Designing a Minibinder for an Exposed Strand of Hcp

The edge of a beta sheet poses two chemical problems at once. Its backbone amides and carbonyls need hydrogen-bonding partners in the right register, while the oily side chains nearby need covering without stranding any charged neighbours away from water. We meet both problems on Hcp, the protein that forms the tube of the bacterial type VI secretion system.

Here is the target sequence: MANDMFLKIDGIEGESLDSTHTNEIELLTLDWGMSQGASMHAGTGGGAGKVSVDDLVFTHSVDKASPILMQVCMSGKHIPKAVLTVRKAGEKPLEFYKVTMTDVMVTNVQPSGSNSGGGLIETVGLAFSKVKIEYQPQGADGSAKGGAIVTEYDIKANKKV

And here is our starting design, a minibinder of 83 residues: SIDANRITAGELLPLLRRALRKISPDLREQRRQLEKAAAVVREDAERDPDGPVDPVLALHARFMMMVFAGLDLSYRMTLRRDQ

Modelled complex:
């Protein structure tokens, strides 16, 4: 099943023609990860190292957002908010995953292309101080089932919010 | 280590139950969110404990277990538009 992925970054418009995500950046790939430092006693005392949240990395086709993303990356400007939305495409579309990022920096911009006829694709990294993650469980028919599962985390302060 | 894109319902449910035992009593809302995830995974495990869990749910559950209960469940997710 195909997923539609949209990124809305405050003050930076992409070229999405989607009726509910107009002018957002359409993503091709999304790569994100987290780790927690191992403790020699992790299973015995519940003592935990800090969670390390990686930059959220995405790719998109070069669009009108590209020069602005490059400018923000070079200046180090902080952006108030960015919102990632993932939607199951098809007959019953469902926005089942949302990541709201607060105090965002563009940490990396790498345009890439080839002379073999592929379009220009750009890899972009985002860092942020706080994140809210929402997952909507689905029933057997693909519709929403029950309420969303929601987590907020202040990465800079290493706190639950 | 487990393939980051694959975890079965039978493997994930015990981890969620362990997280629910370890989570601080002060984190009532966070416990409620873990309980929601555990309920969904329990239904999956009852149907087929060897079956996969929705990878996005599994990643979100791992995140909650790491940050709320201190479990070491490092992961990485890649989503592609056409996959």
């Amino acid at each position: 099943m195909a997923n539609d992925m949209f990124l809305k970054i405050d003050g930076i418009e992409g070229e999405s023609l989607d009726s509910t995500h107009t002018n957002e950046i359409e993503l091709l790939t999304l790569d994100w990860g987290m780790s927690q430092g191992a403790s020699m006693h992790a299973g015995t005392g519940g003592g935990a190292g800090k969670v390390s949240v990686d930059d959220l990395v995405f790719t998109h086709s070069v669009d009108k957002a590209s020069p602005i993303l490059m400018q923000v990356c070079m200046s180090g400007k902080h952006i108030p908010k960015a919102v990632l939305t993932v939607r199951k495409a098809g007959e019953k579309p469902l926005e089942f995953y949302k990541v709201t990022m607060t105090d965002v920096m563009v940490t990396n911009v790498q345009p890439s292309g080839s002379n073999s006829g592929g379009g220009l694709i750009e890899t972009v990294g985002l860092a942020f101080s706080k994140v809210k993650i929402e997952y909507q469980p689905q029933g057997a028919d693909g519709s929403a089932k029950g309420g969303a599962i929601v987590t907020e985390y202040d990465i800079k302060a290493n706190k639950k919010v | 280590s487990i393939d980051a894109n694959r975890i079965t319902a039978g493997e994930l449910l015990p981890l969620l139950r362990r997280a629910l035992r370890k989570i601080s009593p002060d984190l009532r809302e966070q416990r409620r969110q873990l309980e929601k995830a555990a309920a969904v995974v329990r239904e999956d495990a009852e149907r087929d404990p060897d079956g996969p869990v929705d990878p996005v749910l599994a990643l979100h559950a791992r995140f909650m277990m790491m940050v709320f209960a201190g479990l070491d469940l490092s992961y990485r997710m890649t989503l592609r538009r056409d996959q």

The binder lays a strand alongside target residues L30 to M34. Its third helix covers a largely hydrophobic surface that includes the target's Y97, I133, Y135 and Y153, and its second helix reaches the target's K145 to V150. Every structure we discuss is computed, and every effect on binding is a prediction model's judgement of the interface, with nothing measured. A script picks the substitutions, and we compare each candidate with the current lead, which at first is the starting design.

We begin with R to Q at position 81, in the loop just beyond the binder's strand. Predicted affinity stays about the same. The arginine makes backbone hydrogen bonds with the target's N3 and L28 and rests against L28, and glutamine does all of this too, as we might expect when the main chain supplies the bonds. Nearby, the binder's R76 loses its salt bridge to target D31 while the binder's T78 settles against that aspartate. We keep the arginine.

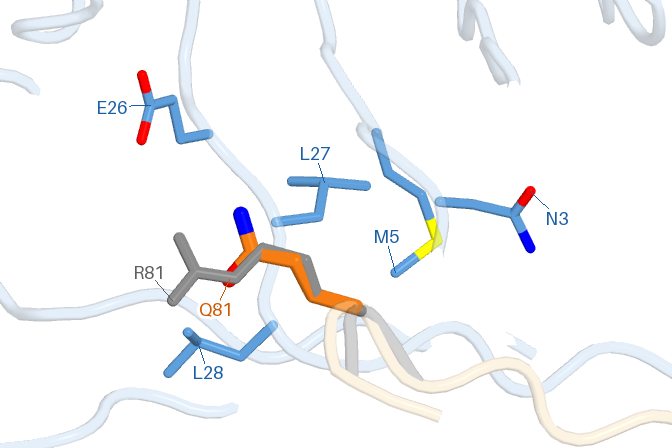
R to Q at position 81 near target N3, E26 and L28, with the old side chain in gray, the new one in orange and target residues in blue, as in all the close-ups. Dashes in these pictures mark polar contacts in a single prediction; only those that persist from model to model count as bonds in the text.

Now take F to Y at position 68, on the third helix. The modelled interface is essentially unchanged. Both rings lie against the target's T151 and K160, and the added hydroxyl finds no hydrogen-bonding partner on the target. It seems to be tolerated without contributing, so phenylalanine stays.

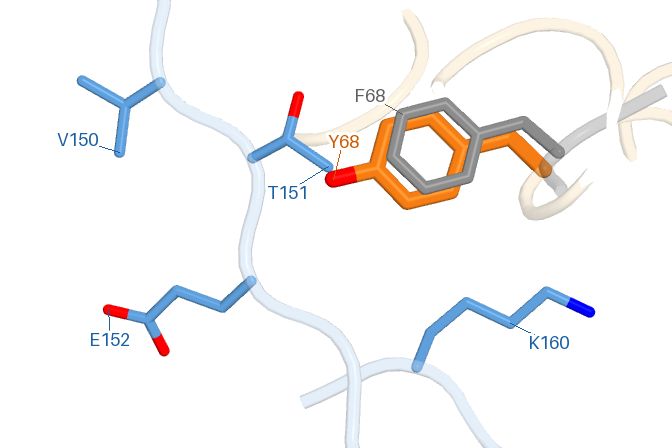
F to Y at position 68, with target V150, T151, E152 and K160.

Next comes R to L at position 76, in the binder's strand. This candidate is predicted to bind more weakly. The arginine lies across the target's W32 and G33 and forms salt bridges with its D31 and D54. With leucine, the model cannot place the binder reliably, so we have no new contacts to inspect. A reasonable inference is that this acidic patch favors a long, positive side chain over a hydrocarbon. The current lead stands.

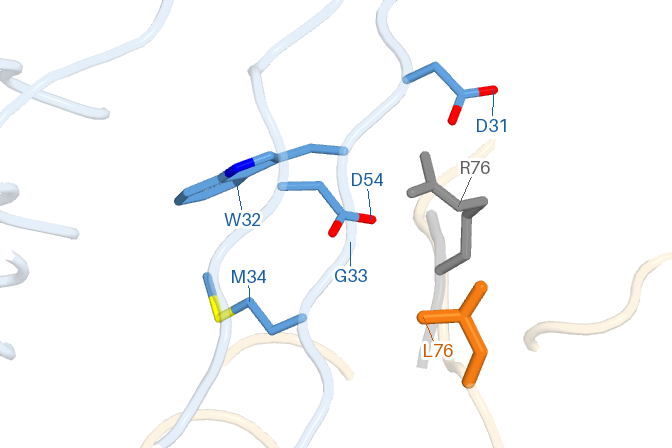
R to L at position 76, with the variant laid onto the earlier design's pose beside target D31, W32, G33 and D54.

On the third helix we try V to A at position 56, and the modelled interface improves. Valine touches the target's aromatic cluster of F96, Y97 and Y135. Alanine keeps the tyrosines and gives up F96, while the binder's L59, one turn along, comes into contact with target W32 and M34. Perhaps the smaller side chain lets the helix sit more snugly, and alanine also suits a helix better than branched valine does. This candidate becomes the current lead.

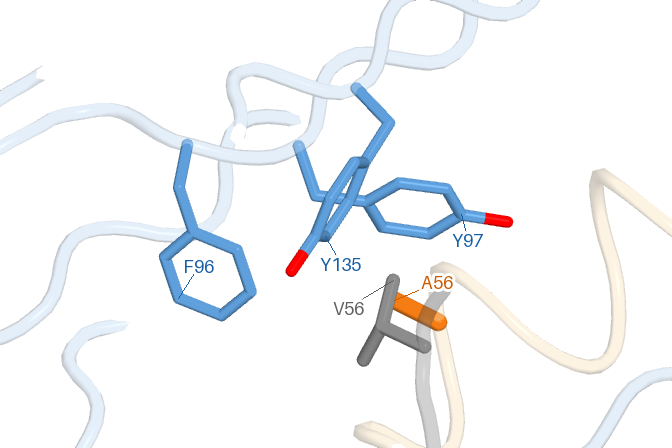
V to A at position 56, facing target F96, Y97 and Y135.

Back in the strand, we make M to Q at position 77. The substitution is expected to hurt. Both residues pair through their backbone with the target's W32, but only methionine also reaches the ring of target Y97. Glutamine is similar in length, with a polar amide in place of the thioether, and probably makes a poorer partner for that aromatic surface. We retain methionine.

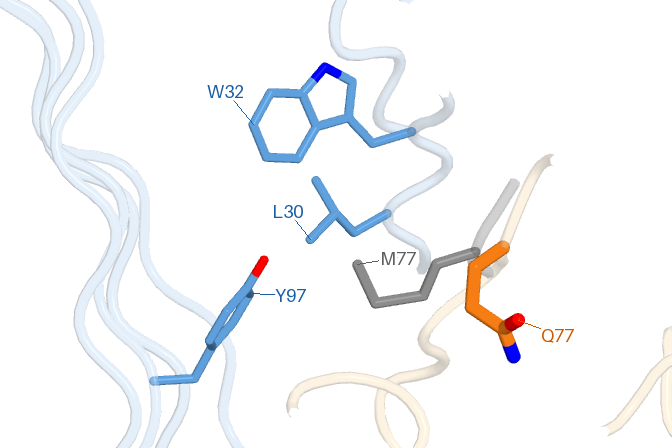
M to Q at position 77, with target L30, W32 and Y97.

Consider R to K at position 81. By the score, it is level with the current lead. In this lead the arginine has a salt bridge to the target's E26, and lysine pairs with the target's D4 instead. The backbone bonds to N3 and L28 persist, as does the side-chain contact with L28. One ion pair replaces another, and we do not carry the substitution forward here.

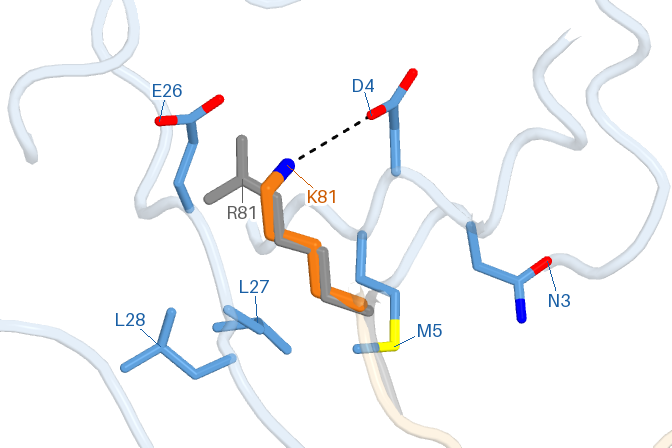
R to K at position 81, with target N3, D4, E26 and L28.

Moving to the second helix, we have Q to H at position 33. Predicted binding hardly shifts. Glutamine touches the target's V150 and hydrogen bonds to its backbone. Histidine preserves both interactions and also meets target I149, with no evident benefit. Either polar side chain appears able to serve that backbone group, and glutamine remains.

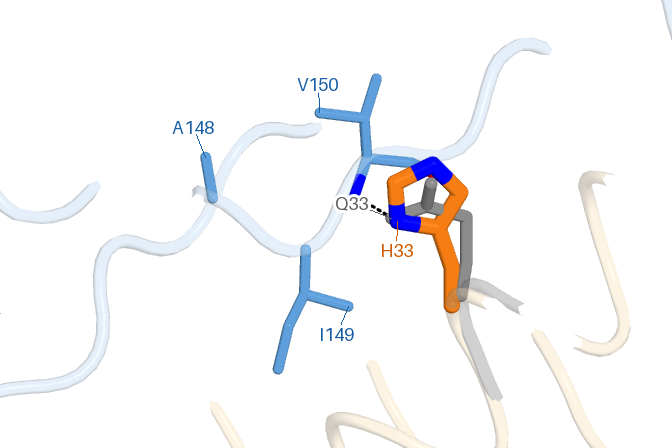
Q to H at position 33, beside target A148, I149 and V150.

The next candidate carries H to D at position 60, midway along the third helix. Predicted affinity falls steeply. The histidine nestles among the target's I133, I149, V150 and T151 and hydrogen bonds to T151. With aspartate, no dependable arrangement of the complex emerges. Stripping water from a carboxylate in such nonpolar surroundings is costly, which could explain the result, although the ring and its contacts are also gone. We discard it.

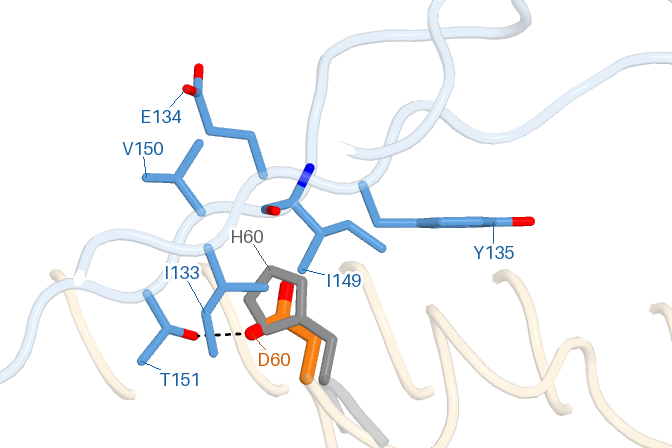
H to D at position 60, among target I133, Y135, I149, V150 and T151.

We turn to Y to V at position 75, in the strand. This candidate is superior by the score. Tyrosine engages the target only through backbone pairing with M34, whereas valine keeps the pairing and adds side-chain contact with that methionine. Elsewhere, the binder's M66 gains a backbone hydrogen bond with target Q36, its D72 meets target G37, and its Q33 meets target I149. Valine's branched shape favors strands and may help seat this whole stretch. The current lead now carries A56 and V75.

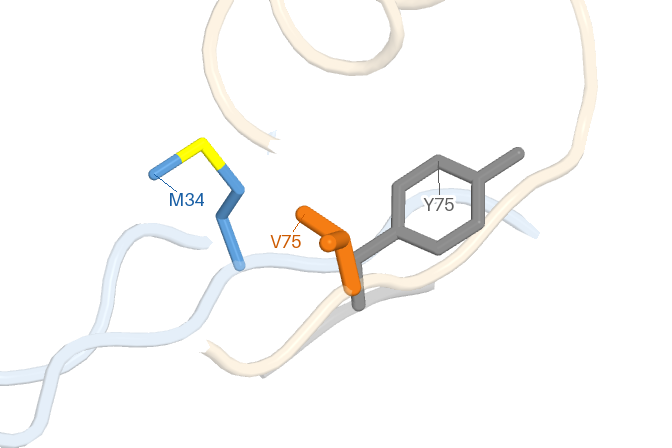
Y to V at position 75, next to target M34.

With A to M at position 56, the modelled interface deteriorates. Methionine keeps alanine's contacts with target Y97 and Y135 and reaches F96 as well, but its neighbours rearrange. The binder's M77 trades target Y97 for L30, its L79 trades target L30 for M5, and its Q33 loses target I149. Both valine and methionine touch F96, and both fare worse than alanine, which suggests that bulk here crowds the surrounding packing. Alanine stays.

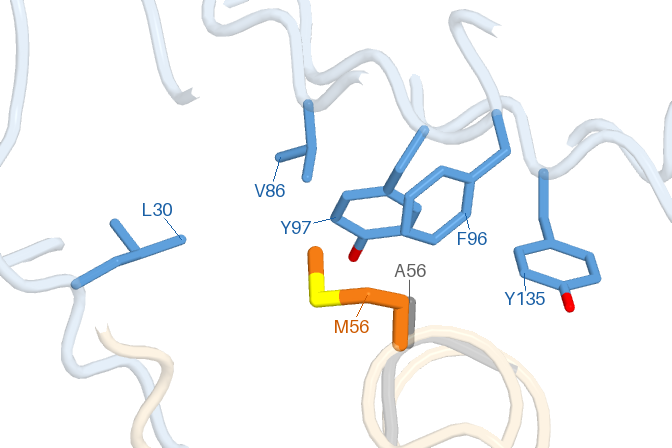
A to M at position 56, with target L30, V86, F96, Y97 and Y135.

Now we try H to K at position 60. The candidate is predicted to bind much more weakly. Where histidine fits against the target's I133, I149, V150 and T151, lysine leaves the model unable to settle on a bound structure. Both signs of charge have now fared badly, so the trouble may be burying any charge in this spot. We hold on to histidine.

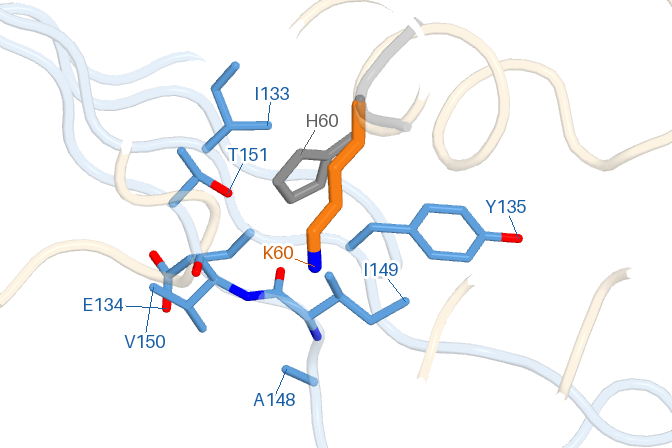
H to K at position 60, with the variant laid onto the earlier design's pose near target I133, I149, V150 and T151.

We return to R to K at position 81, this time in a lead that has V75. Predicted affinity rises sharply. As before, the salt bridge moves from target E26 to D4, and the interactions with N3 and L28 survive. The binder's Q33 also slips away from target I149. These contacts do not explain why a previously neutral exchange now matters so much. The result may depend on the valine, or partly reflect variability in the prediction. K81 joins the current lead.

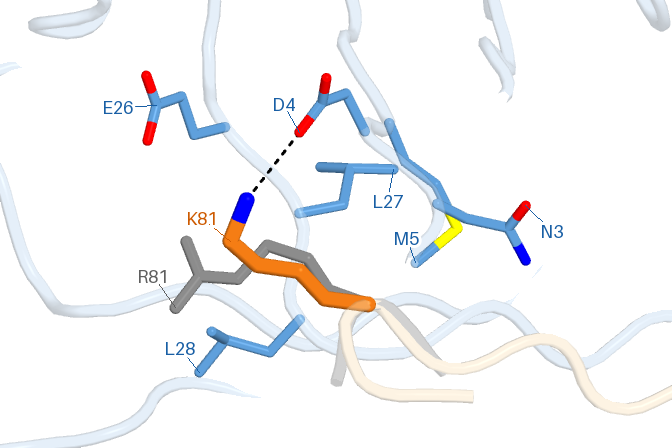
R to K at position 81 in the V75 background, with target N3, D4, E26 and L28.

Then there is R to L at position 62, on the third helix, and it is expected to help. Neither residue keeps up any contact with the target. What changes is that the adjacent binder residue, F63, now reaches target V51. The effect is presumably indirect, perhaps through the way the helix packs within the binder, but the contacts cannot establish that. We carry L62 forward.

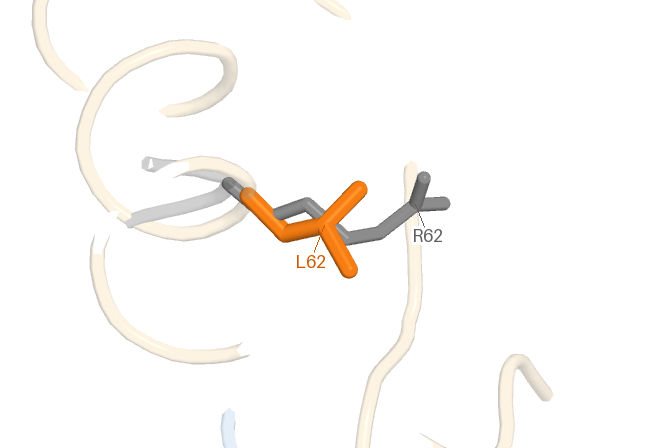
R to L at position 62, with no target residue close enough to be drawn.

On the second helix, we test E to L at position 43. The score is much the same. Glutamate forms a salt bridge with the target's K145, while leucine finds no lasting partner, and the binder's D72 also loses touch with target A38. An ion pair on a loop at the rim competes with water, which may be why it is so easily spared. The current lead keeps its glutamate.

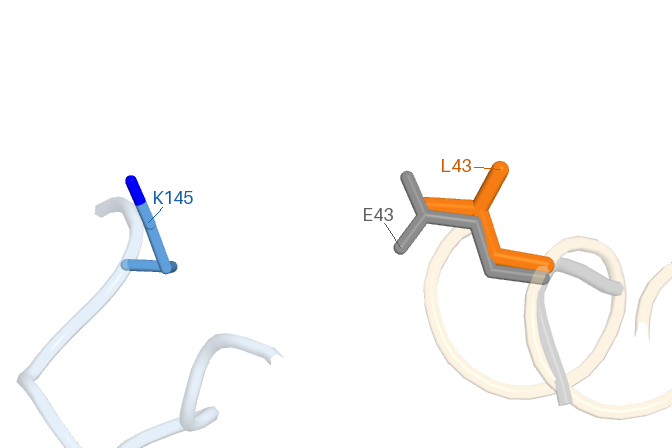
E to L at position 43, opposite target K145.

In the loop leading into the binder's strand, we make D to R at position 72. This is expected neither to help nor to hurt. Aspartate lies along the target's Q36, G37 and A38 and hydrogen bonds to the backbone of A38. Arginine only grazes Q36, although the binder's G70 gains a backbone hydrogen bond with that residue. The loop may simply have alternative ways to rest here. We stay with aspartate.

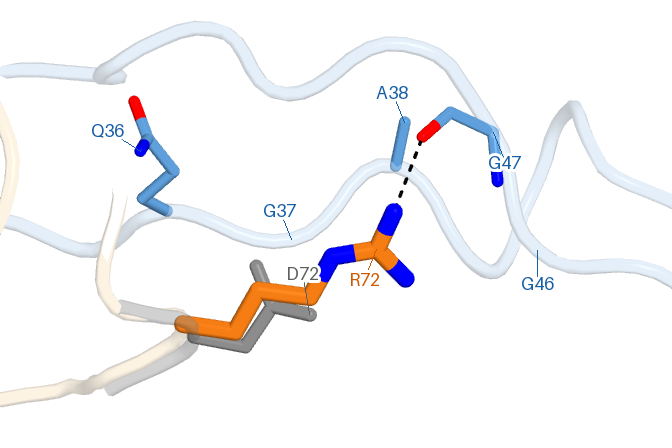
D to R at position 72, with target Q36, G37, A38, G46 and G47.

Now consider H to A at position 60. Predicted affinity is about unchanged. Alanine merely brushes target I133, giving up histidine's contacts with I149, V150 and T151 and its hydrogen bond, and the binder's F63 loses target V51. So the histidine looks dispensable, at least in this lead. That supports charge as the problem with aspartate and lysine, though we tested those in earlier leads. With no gain from alanine, histidine stays.

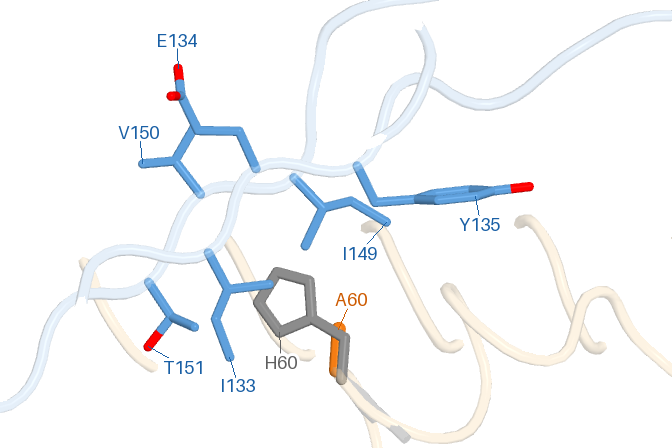
H to A at position 60, with target I133, Y135, I149, V150 and T151.

Our best design overall therefore combines V to A at position 56, R to L at position 62, Y to V at position 75 and R to K at position 81. It is predicted to bind far more tightly than the starting design, and the model is confident in its interface.

Its sequence is: SIDANRITAGELLPLLRRALRKISPDLREQRRQLEKAAAVVREDAERDPDGPVDPALALHALFMMMVFAGLDLSVRMTLRKDQ

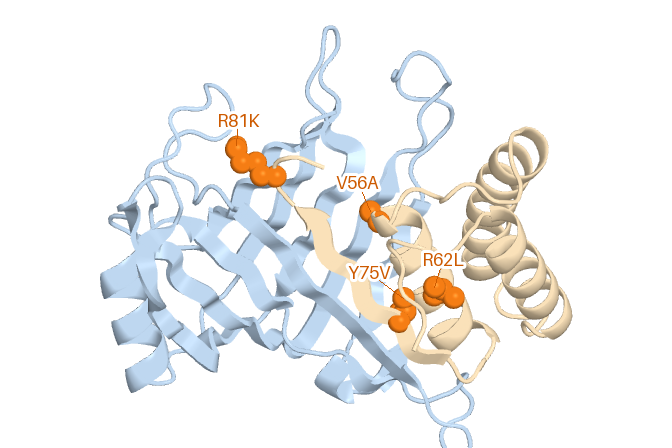
The whole final complex, with the target in pale blue, the binder in pale orange and the side chains that differ from the start as orange spheres.

So what does Hcp want from a binder? The predictions favor a strand, with its flanking loops, that pairs along the target's backbone from L28 to Q36. On the binder, they favor a compact, branched residue at position 75 against target M34, a positive side chain at 76 near target D54, and a hydrophobic one at 77 against target Y97. Lysine is preferred at binder position 81, near target D4, although its advantage appears in only one of two backgrounds.

Beside the strand, the predictions favor a helix with a small residue at position 56, an uncharged one at 60, and leucine over arginine at 62, away from the target. The binder's L59, F63, M64, M66 and V67 supply much of the modelled hydrophobic cover, but we have not varied them. Binder positions 33, 43, 68 and 72 each tolerate the one alternative tried. What the predictions tell us to avoid is bulk at 56, leucine in place of the charge at 76, a polar amide at 77 and, above all, a charge of either sign at 60.